The target was a YozE SAM-like domain-containing protein: MLIPSNATSIPWTFKSWITNFKEVDLPIGDLARDIINDSNFPKDDTFGIIHEYICYKTTSSEVIETFVTTWNFYLATK

The starting antibody Fv, with heavy (HC) and light (LC) chains each numbered sequentially, was: VH: EVQLVESGGGLVQPGGSLRLSCAASGFTISDYFMHWVRQAPGKGLEWVAVIHEGLGLAAYADSVKGRFTISADTSKNTAYLQMNSLRAEDTAVYYCARGDMSYPLTYEYWGQGTLVTVSS VL: DIQMTQSPSSLSASVGDRVTITCRASQDILYFLAWYQQKPGKAPKLLIYSATSLQSGVPSRFSGSGSGTDFTLTISSLQPEDFATYYCQQTFMMPLTFGQGTKVEIK

Folding the sequences together gives this model.
Amino acid sequence: MLIPSNATSIPWTFKSWITNFKEVDLPIGDLARDIINDSNFPKDDTFGIIHEYICYKTTSSEVIETFVTTWNFYLATK
Amino acid sequence: EVQLVESGGGLVQPGGSLRLSCAASGFTISDYFMHWVRQAPGKGLEWVAVIHEGLGLAAYADSVKGRFTISADTSKNTAYLQMNSLRAEDTAVYYCARGDMSYPLTYEYWGQGTLVTVSS
Amino acid sequence: DIQMTQSPSSLSASVGDRVTITCRASQDILYFLAWYQQKPGKAPKLLIYSATSLQSGVPSRFSGSGSGTDFTLTISSLQPEDFATYYCQQTFMMPLTFGQGTKVEIK
């Protein structure tokens, strides 16, 4: 869903957007819960920074694939 | 056994409309990313659209945005592609494909395809 | 958009030959690449995902390699059922894009 009704009034970040999925029983939900519970998760809303952090935390290609898929839909909301 | 069966293709004039269906069996479509991929005669593959009905997520290729609408009806376990304002360049075999649970942008299962011909 | 360029566009080979098909992305896609096989009149079939992972039920003569921008599909000993068109697909960024295809023909 693309919002803003005003381009400068509601700042979306990947971290804040993914919280919408915290109760979902699918890989995106697992990722959302992990991010919510990670106090060290990057504050920068940058693909490269977040990707590097996730790759630092895990070698699971499935987790990384979920992030990349999810990031694509997050971009569609902007 | 996972199966995808497309239907609804046919001959249509430019500016016309068609609705394609992708009937799924062996899984619940609201749990998966469902894609439409097309192939013009003698040409390669082109991604068209994706939906995850359960998550309320959808996206489109720029070439079809505003003209095509992807949807799903979980009660019928069927995905749809509503195609409006059809053009000659939309002529193709249209496949539905299921994204893998762990690799949602990779297509483990495909239907047989349904031919759409847009011609005067 | 990420463009995918396959090489060669076609090749002729004999049963038993080693066949190599390359795929080049217009930007870094890490390992987010799939390979498909398509026979005339049929839907594509997934062979390789994540650049190097062999899909279940696919013969071990198929292998994928590469990362970043340069990727290779190898058939170690071509079989009669392998004469088909092969496509790469980047799975990194929407719009998802495919290579133009490589047709493998009987010599």

Every structure and every change in binding was computed, not measured.

## Variant 1

We begin with HC leucine 57 to alanine and LC phenylalanine 92 to tyrosine. Leu57 lay against target Phe73, while Phe92 touched target Phe47 and hydrogen-bonded through its backbone to Asn72. Predicted engagement faded sharply, so the starting design remained the reference. No reliable pose emerged. Alanine was perhaps too short to cover Phe73, though either edit could have been responsible.

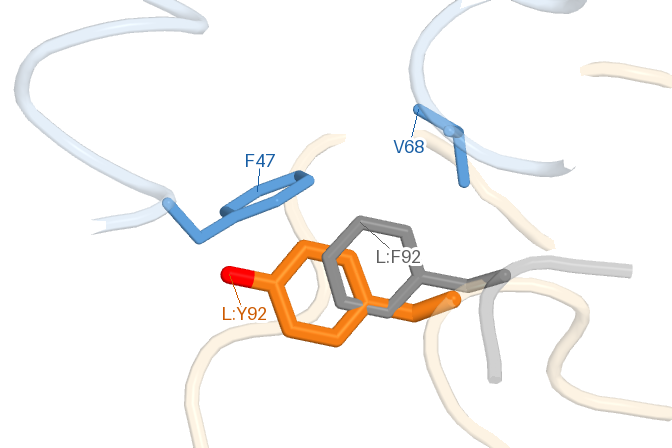
LC phenylalanine 92 to tyrosine beside target Phe47 and Val68, with the old side chain gray, the new orange and the target blue. Each close-up shows one of several predicted models, with close polar atoms joined by dashes; the text follows the consensus of the predictions, so the two can differ.

## Variant 2

Next came LC phenylalanine 32 to arginine and LC methionine 94 to glutamine. Phe32 rested on target Glu65 and Val68, and Met94 on Asn72 and Phe73. The computed call was a loss. Arg32 formed a salt bridge with Glu65, but Gln94 missed Phe73, and HC Met101 left target Leu26 and Pro27. The bridge apparently could not repay the lost hydrophobic contact.

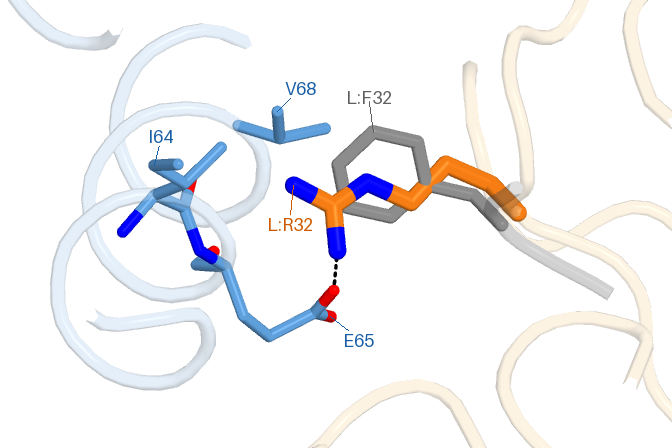
LC phenylalanine 32 to arginine, with target Ile64, Glu65 and Val68.

## Variant 3

HC aspartate 31 to valine accompanied LC tyrosine 31 to phenylalanine. The aspartate grazed target Leu26, and the tyrosine Ser61 and Ile64. The pair was predicted to be affinity-neutral, and the reference stood. Both replacements still only brushed the target, probably too lightly to matter.

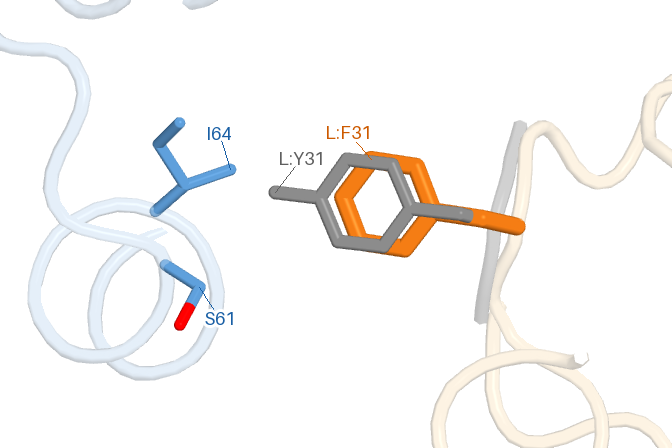
LC tyrosine 31 to phenylalanine, with target Ser61 and Ile64.

## Variant 4

Here the edits were HC leucine 55 to phenylalanine and HC proline 104 to glutamine. Leu55 nestled among target Phe21, Val24, Leu26 and Ile28, and Pro104 sat on Thr69. Modelled binding went down steeply. The complex had no dependable pose. The ring may have fitted that hydrophobic patch poorly, or glutamine may have crowded Thr69.

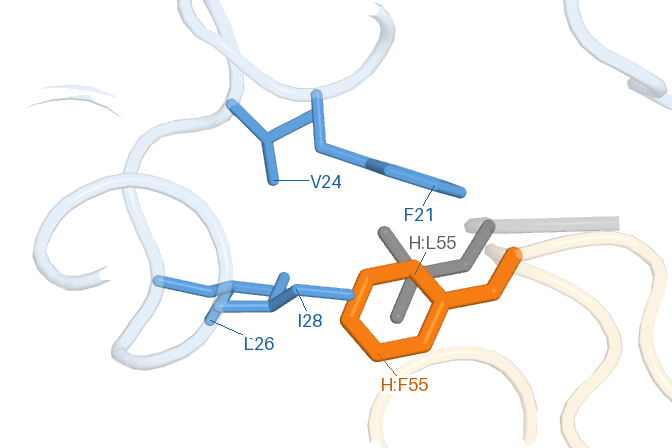
HC leucine 55 to phenylalanine, with target Phe21, Val24, Leu26 and Ile28.

## Variant 5

LC threonine 91 to valine joined LC phenylalanine 92 to tyrosine. Thr91 skimmed target Glu65 and Val68, while Phe92 met Phe47 and Asn72. The prediction came out behind the reference. Tyr92 kept both contacts and Val91 brushed only Val68. Farther away, HC Met101 and Tyr103 lost packing, which the local changes did not readily explain.

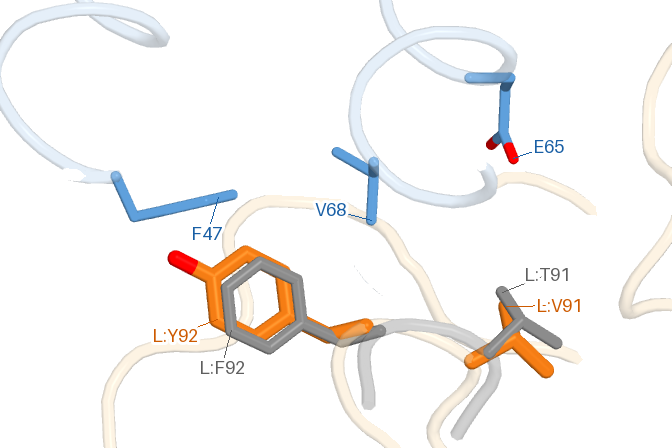
LC phenylalanine 92 to tyrosine and threonine 91 to valine, with target Phe47, Glu65 and Val68.

## Variant 6

This variant combined HC aspartate 31 to leucine with HC tyrosine 103 to arginine. Asp31 grazed target Leu26; Tyr103 hydrogen-bonded to target Ser61 and leaned on Glu62 and Glu65. The binder was predicted to hold more tightly and became the reference. Leu31 still only grazed Leu26, and Arg103 retained just the Glu65 contact. No salt bridge appeared, but a more positive binder may have suited this acidic stretch.

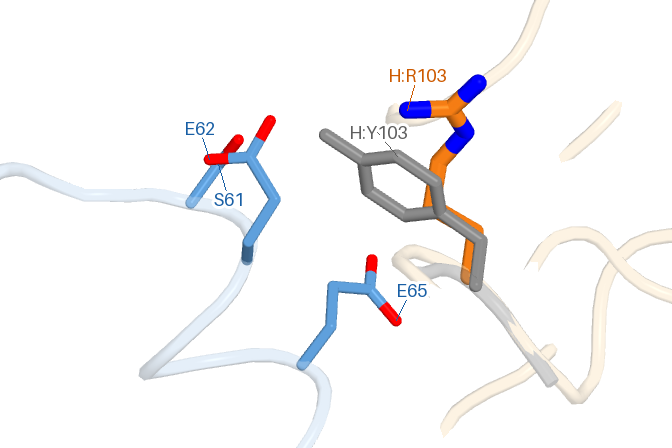
HC tyrosine 103 to arginine, with target Ser61, Glu62 and Glu65.

## Variant 7

HC valine 50 to leucine was paired with HC leucine 55 to tyrosine. Val50 touched target Phe73, and Leu55 the patch around Phe21. Computed engagement weakened greatly. The pose shifted, with Tyr55 meeting target Pro42 and hydrogen-bonding to Asp44, while Leu50 left Phe73. The larger side chains probably did not fit the original arrangement.

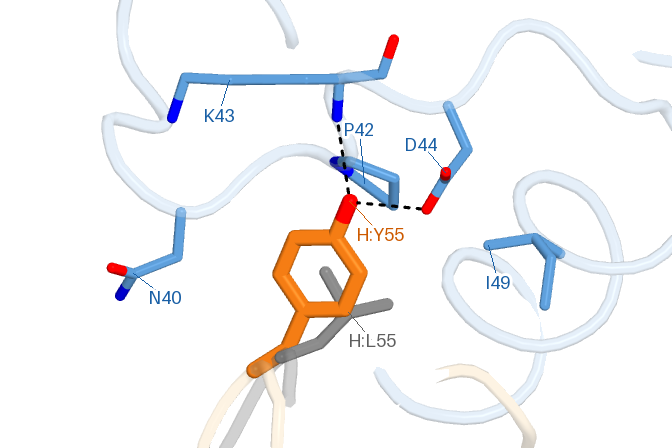
HC leucine 55 to tyrosine, with target Asn40, Pro42, Lys43, Asp44 and Ile49, and the reference overlaid on the variant's pose.

## Variant 8

Then came LC leucine 30 to serine and LC phenylalanine 32 to arginine. Leu30 lay against target His51, and Phe32 against Glu65 and Val68. The predicted verdict was a loss. Ser30 made no lasting contact, and Arg32 again bridged to Glu65, from which HC Arg103 withdrew. The two arginines may have competed for one glutamate.

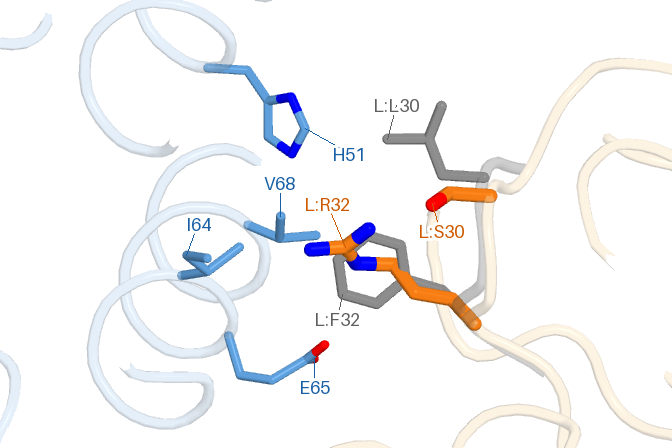
LC phenylalanine 32 to arginine and leucine 30 to serine, with target His51, Ile64, Glu65 and Val68.

## Variant 9

HC phenylalanine 33 to tyrosine came with HC glycine 54 to arginine. Phe33 covered target Thr69 and Phe73, whereas Gly54 had no stable partner. The pair enhanced predicted affinity and was carried forward. Tyr33 preserved the ring's contacts, and Arg54 just reached target Leu26. Extra reach or charge might have helped, but these contacts explained little.

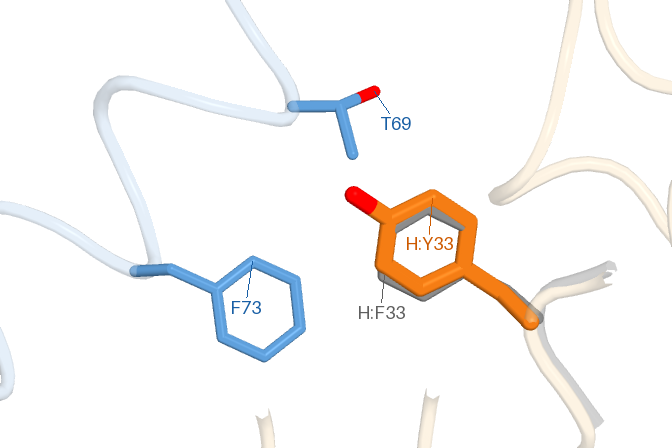
HC phenylalanine 33 to tyrosine, with target Thr69 and Phe73.

## Variant 10

Now consider HC valine 50 to tyrosine and HC leucine 55 to isoleucine, at the contacts with target Phe73 and the Phe21 patch, respectively. Expected binding dropped sharply. No trustworthy pose was found. Tyrosine may have been too bulky, or isoleucine branched too near the backbone; the two could not be separated.

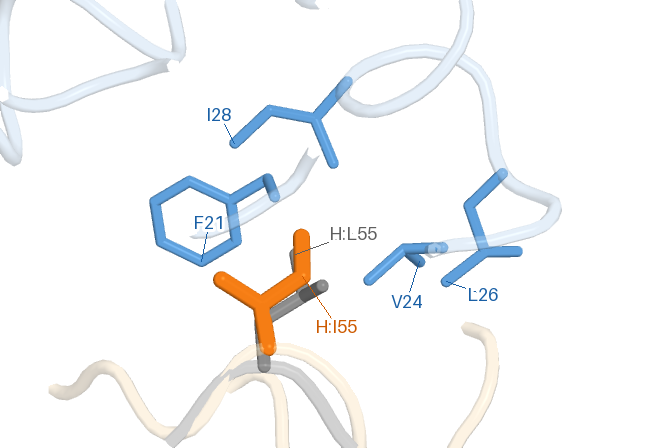
HC leucine 55 to isoleucine, with target Phe21, Val24, Leu26 and Ile28, overlaid on the reference's pose.

## Variant 11

HC serine 102 to threonine accompanied LC methionine 94 to leucine. Ser102 touched target Glu62, while Met94 touched Asn72 and Phe73, its backbone bonding to Asn72. The prediction came out level with the reference, which was kept. All those contacts survived. Unlike the earlier glutamine, leucine still reached Phe73, suggesting that a hydrophobic side chain suited this spot.

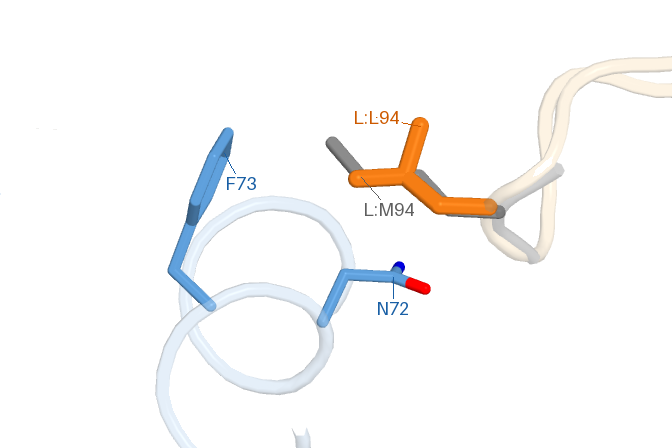
LC methionine 94 to leucine, with target Asn72 and Phe73.

## Variant 12

The next edits were HC methionine 101 to phenylalanine and HC serine 102 to phenylalanine. Met101 lay on target Leu26 and Pro27, and Ser102 on Glu62. Modelled binding was about as tight as before, so neither was adopted. Both rings kept those contacts, and Phe102 added Pro27. There seemed to be room for bulk, but little reward.

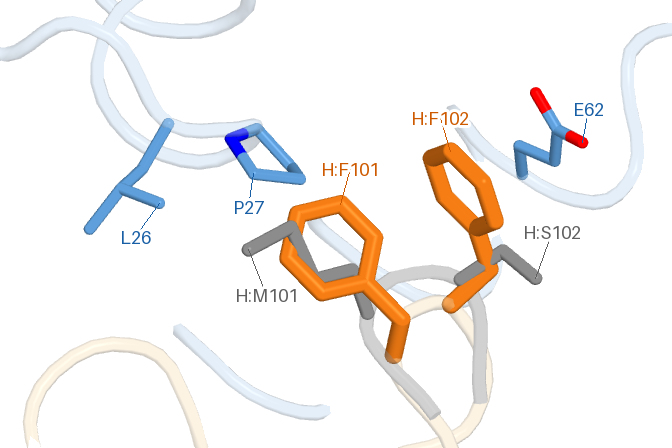
HC serine 102 and methionine 101, each to phenylalanine, with target Leu26, Pro27 and Glu62.

## Variant 13

HC methionine 101 to arginine was tried with LC methionine 93 to asparagine. Met101 covered target Leu26 and Pro27, while Met93 skimmed Asn72. Predicted engagement faded. Arg101 found no steady partner, and Asn93 only brushed target Asn72 and Leu75. A charged group probably suited the nonpolar Leu26 and Pro27 less than methionine or phenylalanine had.

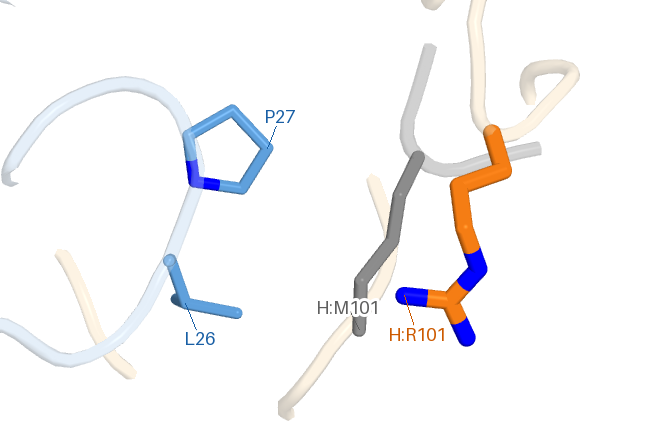
HC methionine 101 to arginine, with target Leu26 and Pro27.

## Variant 14

HC proline 104 to glycine came with LC tyrosine 31 to leucine. Pro104 sat on target Thr69, and Tyr31 grazed Ser61, Ile64 and Glu65. The computed call was a gain, making this the reference. LC Leu31 lost contact, but the Gly104 backbone hydrogen-bonded to Thr69, and HC Ser102 gained bonds to Thr66 and Thr69. Removing proline's ring freed a backbone NH and plausibly let the loop settle against the helix, although the LC edit may have contributed.

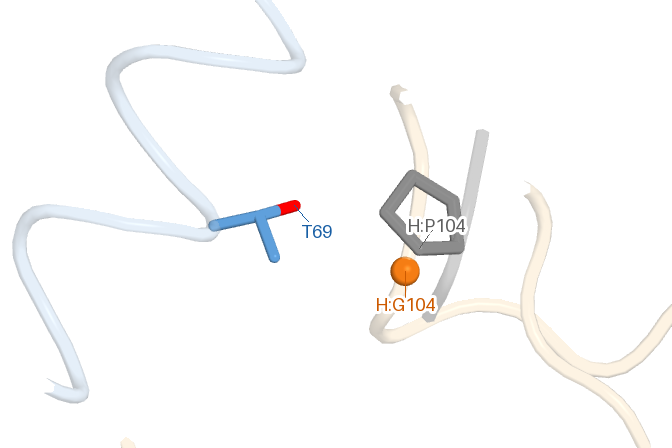
HC proline 104 to glycine, with target Thr69.

## Variant 15

HC arginine 54 to lysine joined LC phenylalanine 32 to leucine. Arg54 by then rested on target Leu26, and Phe32 on Glu65 and Val68. The pair was affinity-neutral in the model and was not kept. Lys54 grazed target Val24 and Leu26, while Leu32 held only Val68. Preserving the charge at one position and hydrophobicity at the other apparently sufficed.

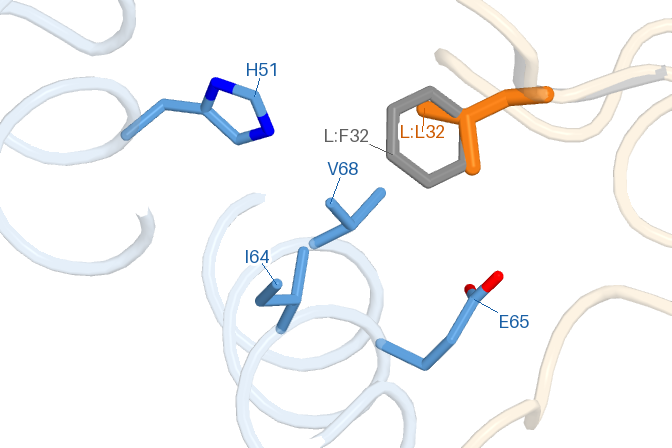
LC phenylalanine 32 to leucine, with target His51, Ile64, Glu65 and Val68.

## Variant 16

HC alanine 59 to leucine was combined with LC phenylalanine 32 to asparagine. Ala59 brushed target Phe73, and Phe32 covered Glu65 and Val68. Predicted binding fell a long way. No convincing pose remained. Leucine may have crowded Phe73, or the small, polar asparagine may have covered Val68 poorly.

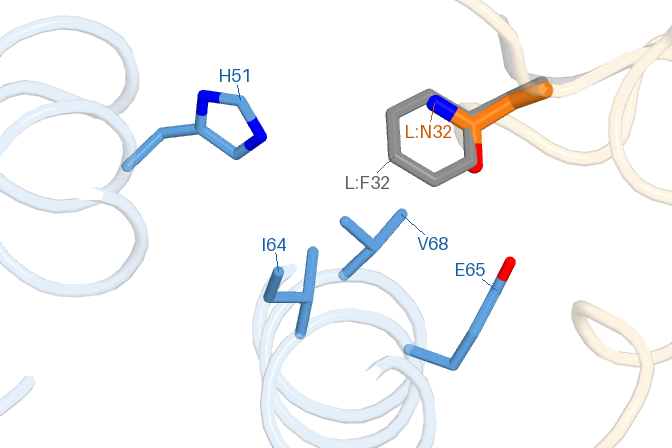
LC phenylalanine 32 to asparagine, with target His51, Ile64, Glu65 and Val68, overlaid on the reference's pose.

## Variant 17

HC glycine 104 to asparagine accompanied LC phenylalanine 32 to tyrosine. Gly104 bonded through its backbone to target Thr69, and Phe32 lay on Glu65 and Val68. The prediction landed far behind the reference. Tyr32 kept only Val68, Asn104 hydrogen-bonded to Glu65 instead of Thr69, and HC Ser102 lost bonds to Thr66 and Thr69. The asparagine likely disturbed the loop's close fit, though tyrosine could have shared the blame.

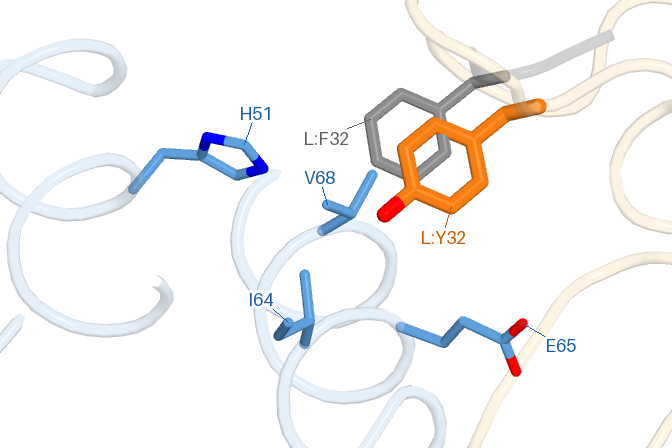
LC phenylalanine 32 to tyrosine, with target His51, Ile64, Glu65 and Val68.

## What the target favored

Variant 14 was the best overall, predicted to bind far better than the start. It carried HC Leu31, Tyr33, Arg54, Arg103 and Gly104, plus LC Leu31.

Its sequence was: VH: EVQLVESGGGLVQPGGSLRLSCAASGFTISLYYMHWVRQAPGKGLEWVAVIHERLGLAAYADSVKGRFTISADTSKNTAYLQMNSLRAEDTAVYYCARGDMSRGLTYEYWGQGTLVTVSS VL: DIQMTQSPSSLSASVGDRVTITCRASQDILLFLAWYQQKPGKAPKLLIYSATSLQSGVPSRFSGSGSGTDFTLTISSLQPEDFATYYCQQTFMMPLTFGQGTKVEIK

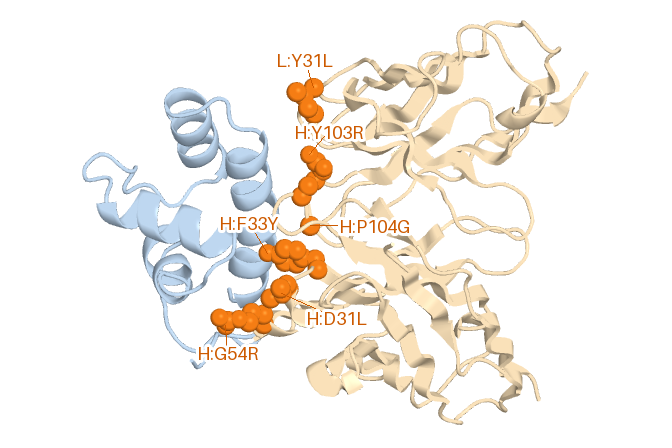
The final complex, with the target pale blue, the binder pale orange and side chains differing from the start as orange spheres.

The predictions favored hydrophobic cover in three places. Target Phe73 took the HC Tyr33 ring, HC Val50 and Leu57, and methionine or leucine at LC 94. The patch from target Phe21 to Ile28 took leucine at HC 55 and methionine or phenylalanine at HC 101. Target Val68 accepted phenylalanine or leucine at LC 32, with LC Leu30 on His51 and LC Phe92 on Phe47 nearby.

Along the target's helix, they favored HC Arg103 beside Glu65, HC Ser102 and Gly104 hydrogen-bonding to Thr66 and Thr69, and the backbones of LC 92 and 94 bonding to Asn72.

Because edits came in pairs, individual blame remained uncertain. Still, the predictions argued against enlarging HC 50, replacing HC Leu55, putting an amide side chain at HC 104, and trading hydrophobic contacts for polar or charged ones, even where a salt bridge formed.